Designing a nanobody against a putative archaeal HTH-type transcriptional regulator

An aspartate near the end of a helix marks this site on a putative helix-turn-helix (HTH) transcriptional regulator from Archaea. Close by lie a histidine, several leucines and a methionine. The binder is a 113-residue nanobody, numbered sequentially rather than by an antibody scheme. All structures and binding effects here are model predictions, not experimental findings.

Target sequence: MTSGFLDDKFYEELAEFCKGQANPKRLKILHLLSDGEKTVGEISRMLGIPQANISQHLGYMRRAGVVKARRVGSTVYYSVADSRISEACGLISQVVADRIGITVREKAR

Starting nanobody: DVQLQASGGGSVQAGGSLRLSCVASQNIFYYGLVGWYRQVPGSQRERVALIYDDNTAYAGSVEGRFTISRDNAKNSIYLQMNNLKPEDSAVYYCRANNWLAYWGQGTQVTVSS

The two are predicted to dock like this:
Amino acid sequence: MTSGFLDDKFYEELAEFCKGQANPKRLKILHLLSDGEKTVGEISRMLGIPQANISQHLGYMRRAGVVKARRVGSTVYYSVADSRISEACGLISQVVADRIGITVREKAR
Amino acid sequence: DVQLQASGGGSVQAGGSLRLSCVASQNIFYYGLVGWYRQVPGSQRERVALIYDDNTAYAGSVEGRFTISRDNAKNSIYLQMNNLKPEDSAVYYCRANNWLAYWGQGTQVTVSS
Repeated sequence: MTSGFLDDKFYEELAEFCKGQANPKRLKILHLLSDGEKTVGEISRMLGIPQANISQHLGYMRRAGVVKARRVGSTVYYSVADSRISEACGLISQVVADRIGITVREKAR
Repeated sequence: DVQLQASGGGSVQAGGSLRLSCVASQNIFYYGLVGWYRQVPGSQRERVALIYDDNTAYAGSVEGRFTISRDNAKNSIYLQMNNLKPEDSAVYYCRANNWLAYWGQGTQVTVSS
């Protein structure tokens, strides 16, 4: 599967998608959401970051397709748009951990 | 190979206290999402108490009664459970999530009225 199927537009879209999570705060938000959906208030408390700042990051992440929102009454719950995003971040995190000398091991013998 | 060993469960009368401990075989509690979950048969595991960085969050049903703490020098987290109620009866699990999730085996807590 190598016959010239990806063009510059695809790579522009892929780059924009990656930018949606390429920020320390957004990576922490994504990490929390990998554990299940959360409100802005819950994320703000868990990260110690003001709600306005969390909302700004979530807005960007949603436009980039990294997270999705579900409204229940007056409450909005955020989650990872696709579980493969969390899985990819986990793999990249292992590469980073190895490079900087933090040992991360596979579970279960 | 990361192993989590949970202990401290048991039987206690309502109003009593228990302290759960979870020891990791490696230093995996110092960052990421760590905490305690519980499960009653036939239900999904529910979050009880979590630490992310230096911030904590509790389930509403246990807030004010339970306290999570972490001792990175001992690769351990703890759950101090005070004023226990029969509704707190469950199997309690510790978890570490550094994008790779590790679970301890459960420890049974039984609260009788």

At the start, binder L33, Y37 and R95 surround that aspartate, target D35. CDR2 covers target M46 and reaches K28, while binder W99 in CDR3 lies against target L30, H31 and a second helix. Each variant is made from the running best, initially this design.

1. Given L33E and Y102T, the variant is expected to fall short of the running best in binding. Binder L33, in CDR1, packs on target D35, whereas Y102, in CDR3, has no steady contact. The variant finds no reliable pose. A glutamate beside an aspartate may be repelled, though neither change is tested alone.

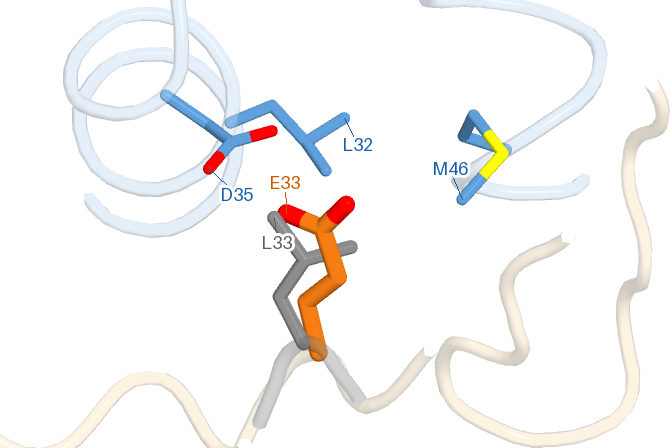
L33E laid onto the earlier pose near target L32, D35 and M46, with the old side chain gray, the new one orange and target residues blue. Each close-up shows one of several predicted models, with close polar atoms joined by dashes; the discussion ignores those that don't recur across predictions.

2. The modeled complex suggests that L33Q with R95N loosens binding. No placement is trustworthy enough to give new contacts. Asparagine cannot keep the salt bridge from binder R95 to target D35, and glutamine makes position 33 polar, so either could be responsible.

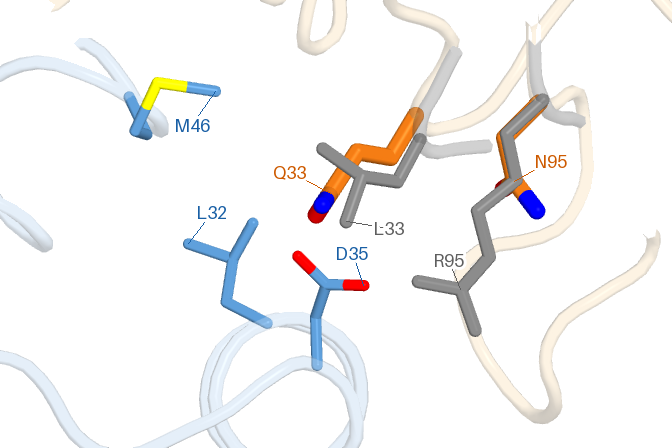
L33Q and R95N laid onto the earlier pose near target L32, D35 and M46.

3. Our calculations indicate that A101W with Y102F disfavors complex formation. Neither original CDR3 residue touches the target steadily, and the variant's position is uncertain, so contacts do not explain the result.

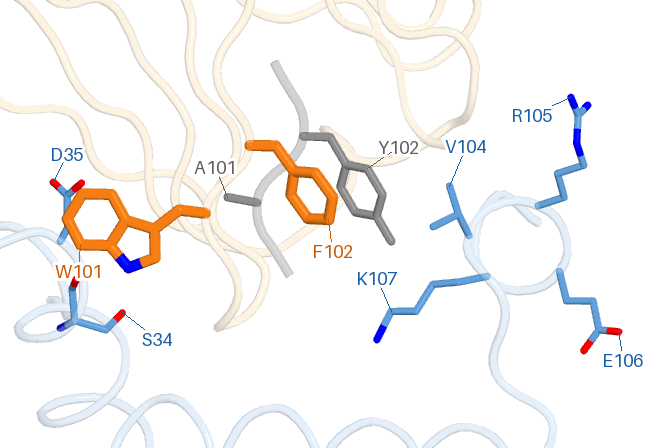
A101W and Y102F with target S34, D35 and V104 to K107.

4. What Y31H with I51V does to predicted binding is essentially nothing. Binder position 31, in CDR1, has no steady contact with either ring, and position 51, in CDR2, only grazes target M46 before and after. The starting design remains the running best.

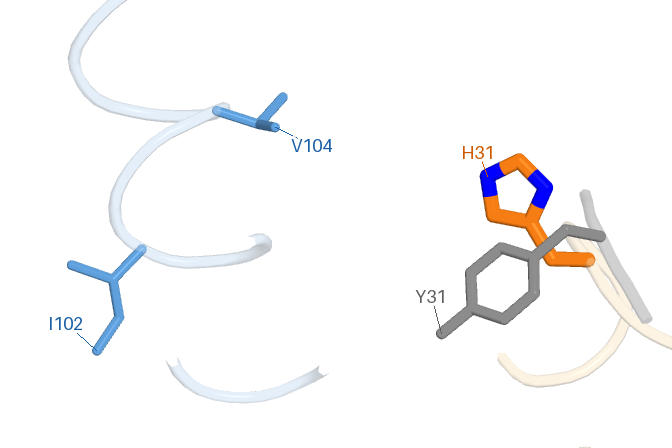
Y31H with target I102 and V104.

5. Given Y30L and A57L, the variant is expected to surpass the running best in binding by a wide margin. Binder A57, in CDR2, packs only on target M46, but leucine also reaches E42. In CDR1, position 30 loses a faint touch on target I102. Binder Y52 gives up packing on target K28 and a hydrogen bond to H31, and binder D53 loses its salt bridge to K28. Fuller nonpolar coverage around the methionine plausibly outweighs these losses, although the credit belongs to the pair. Both changes carry forward.

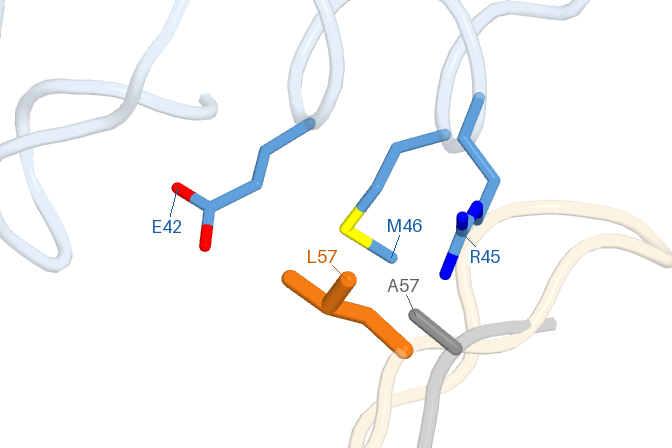
A57L with target E42, R45 and M46.

6. The modeled complex suggests that N55D with W99F greatly loosens binding. Binder N55 packs on target M46 and hydrogen-bonds to its backbone, while W99 spans target L30, H31, S86, C89, G90 and S93. The variant has no dependable pose. Aspartate lacks asparagine's side-chain hydrogen-bond donor, and phenylalanine offers less surface than tryptophan, so both are suspects.

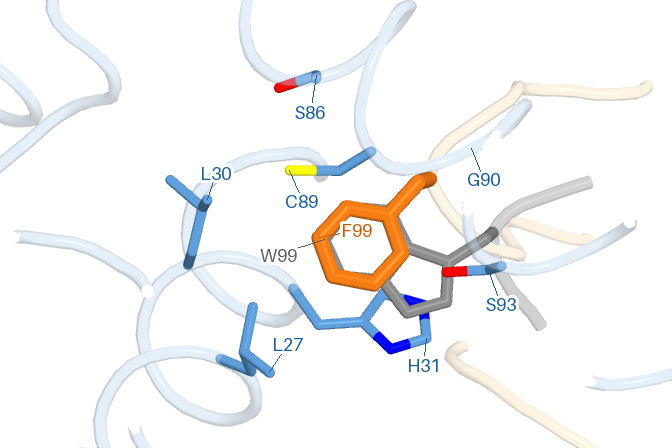
W99F with target L27, L30, H31, S86, C89, G90 and S93.

7. Our calculations indicate that L33I with T56P favors complex formation. Binder L33 by now packs on target L32, D35 and M46; isoleucine trades M46 for H31. Position 56, in CDR2, just brushes target R45 either way. The earlier branch of isoleucine may fit the helix better, or proline may stiffen the loop. This becomes the running best.

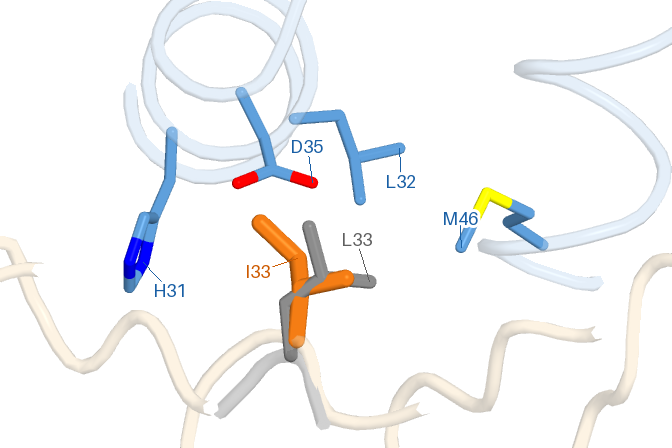
L33I with target H31, L32, D35 and M46.

8. What I33M with R95N does to predicted binding is reduce it sharply. Methionine keeps target H31 and L32 but exchanges D35 for K28, and binder N95 has no steady contact to replace the salt bridge to D35. The nanobody shifts, gaining contacts with target R45 and K38 while binder R47 loses a salt bridge to target E42. Both changes let go of D35, which suggests that it helps hold the pose.

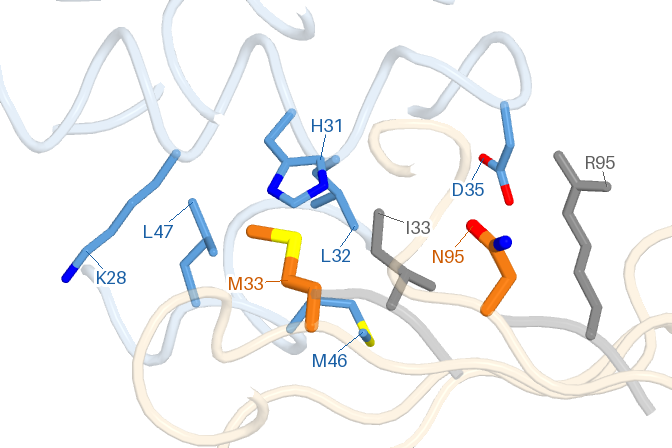
I33M and R95N with target K28, H31, L32, D35, M46 and L47.

9. Given Y31F and N55V, the variant is expected to bind less well than the running best. The ring at binder position 31 moves from target H31 and I102 to V104. Valine at 55 still packs on target M46, but its side chain cannot hydrogen-bond to that backbone. As with N55D, a missing donor is a plausible cost.

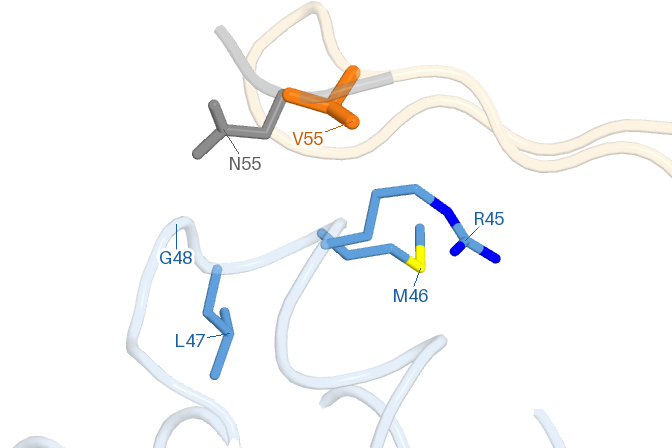
N55V with target R45, M46, L47 and G48.

10. The modeled complex suggests that I51E with N98T leaves binding about the same. Binder position 51 still only skims target M46, and position 98, in CDR3, keeps a light touch on H31 but none on V104. A few contacts elsewhere disappear, including a hydrogen bond from binder W99 to target H31, without evident cost. Neither change is kept.

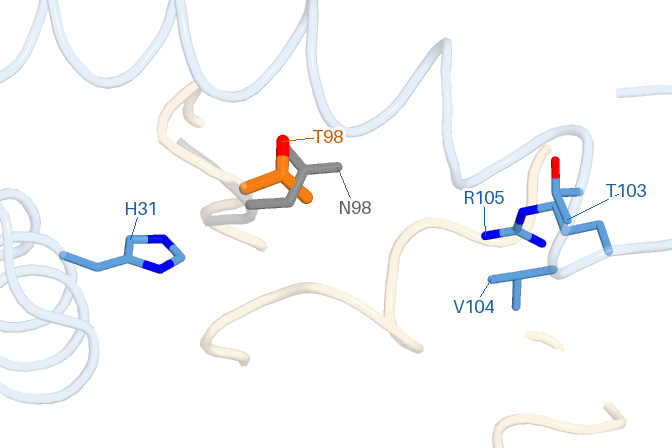
N98T with target H31, T103, V104 and R105.

11. Our calculations indicate that R95K with N97T favors complex formation. Lysine keeps the salt bridge to target D35 and adds a hydrogen bond to its backbone. Binder N97 hydrogen-bonds to target H31, S34 and D35; threonine retains the D35 bond and packs on S34 and D35. Binder N98 takes over hydrogen bonding to target H31 from W99, and framework R47 gains a bond to the target E37 backbone. The pair seems to fit more closely around the aspartate, and both changes carry forward.

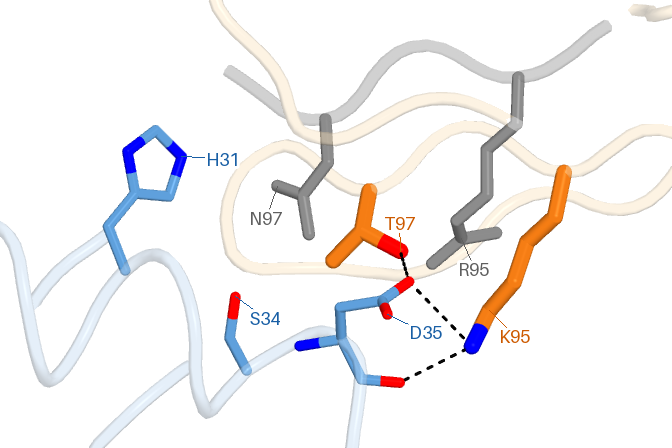
N97T and R95K with target H31, S34 and D35.

12. What I33Q with W99Y does to predicted binding is weaken it. Glutamine trades packing on target H31 for M46 and adds hydrogen bonds to K38 and the L32 backbone. Tyrosine keeps much of tryptophan's packing but loses target S86, and bonds to the L27 backbone instead of S93. The contacts do not clearly explain the decline, though new hydrogen bonds may not repay the cost of stripping water from polar groups.

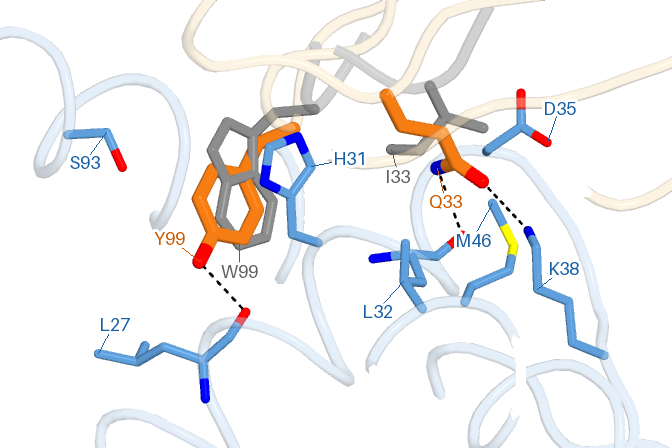
W99Y and I33Q with target L27, H31, L32, D35, K38, M46 and S93.

13. Given I33K and L57Q, the variant is expected to fall far below the running best in binding. Binder I33 packs on target H31, L32 and D35, and L57 on E42, R45 and M46. With both made polar, no convincing pose emerges. Lysine might seem a natural partner for D35, but the lost nonpolar packing probably matters more.

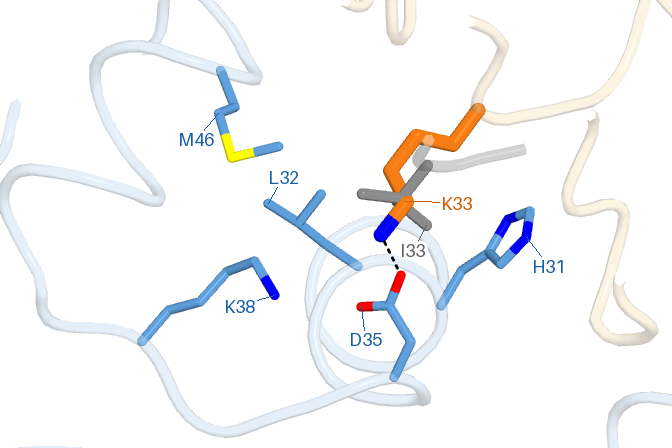
I33K with target H31, L32, D35, K38 and M46.

14. The modeled complex suggests that N27E with N98H hardly alters binding. Binder position 27, in CDR1, loses a marginal touch on target V104. Histidine at 98 preserves the hydrogen bond to target H31 and adds packing on V104, while binder R47 loses its bond to target E37. The running best stands.

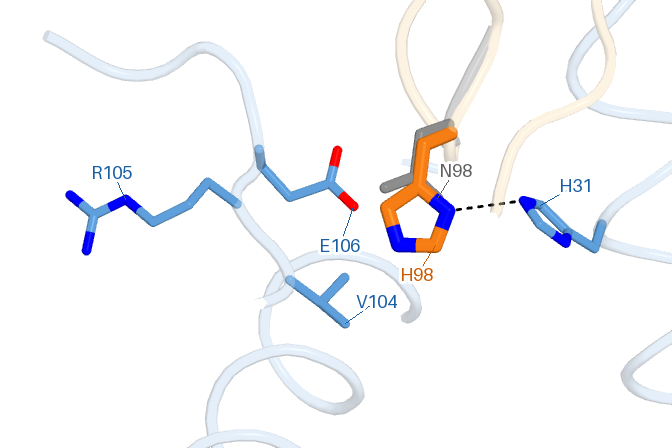
N98H with target H31, V104, R105 and E106.

15. Our calculations indicate that N27E with Y31F is roughly neutral toward complex formation. Binder E27 again has no steady contact, and R47 again releases target E37. Phenylalanine turns tyrosine's glancing contacts into packing on target I102 and V104, without apparent benefit. Its tolerance here points toward N55V as the cost in variant 9, though the backgrounds differ. Neither change is kept.

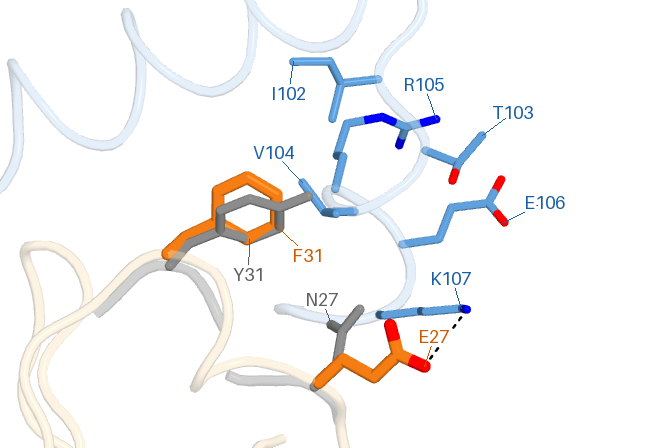
Y31F and N27E with target I102 to K107.

16. What N27S with L57N does to predicted binding is lower it greatly. Binder position 27 loses only its faint contact with target V104. Asparagine at 57, however, abandons target E42 and M46 and scarcely reaches R45. Binder N55 also stops packing on M46, although Y52 starts to. Since position 27 tolerates glutamate, losing the leucine is the likelier cause.

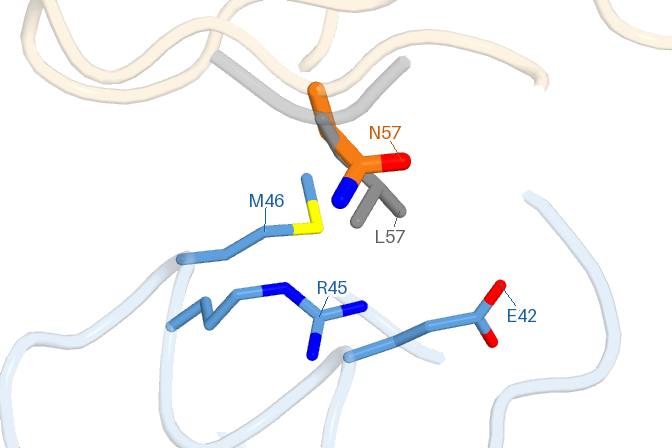
L57N with target E42, R45 and M46.

The best design overall is variant 11, carrying Y30L, L33I, T56P, A57L, R95K and N97T. It is predicted to bind far better than the start, with moderate confidence in its interface.

Final nanobody: DVQLQASGGGSVQAGGSLRLSCVASQNIFLYGIVGWYRQVPGSQRERVALIYDDNPLYAGSVEGRFTISRDNAKNSIYLQMNNLKPEDSAVYYCKATNWLAYWGQGTQVTVSS

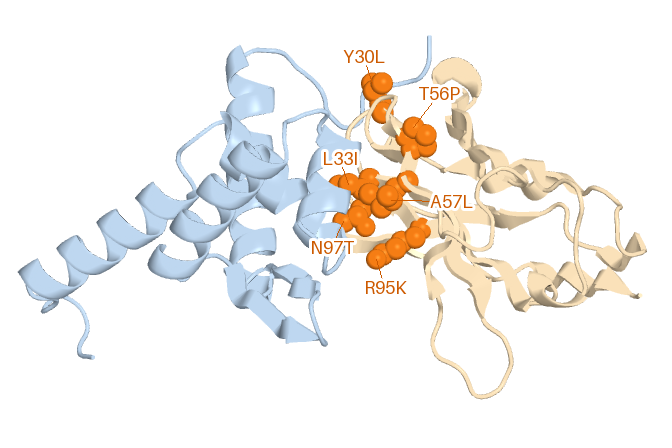
The final complex, with the target pale blue, the binder pale orange and side chains that differ from the start as orange spheres.

The predictions favor a binder that holds three areas of this target, though paired changes make each single-residue preference an inference. At target D35, they favor a positive side chain at binder position 95, best as lysine alongside threonine at 97, with Y37 adding a hydrogen bond and a branched nonpolar residue at 33 packing on the same helix. Around target M46, they favor leucine at binder position 57 and asparagine at 55 to bond to the backbone, supported by L50. Between target L30, H31 and the helix from S86 to S93, they favor the broad ring of binder W99.

The changes to avoid are polar or long flexible residues at binder position 33, polar residues at 57, and loss of the charge at 95, the donor at 55 or the tryptophan at 99. Binder positions 27, 31, 51 and 98 appear tolerant, and extra packing on target V104 brings no predicted gain.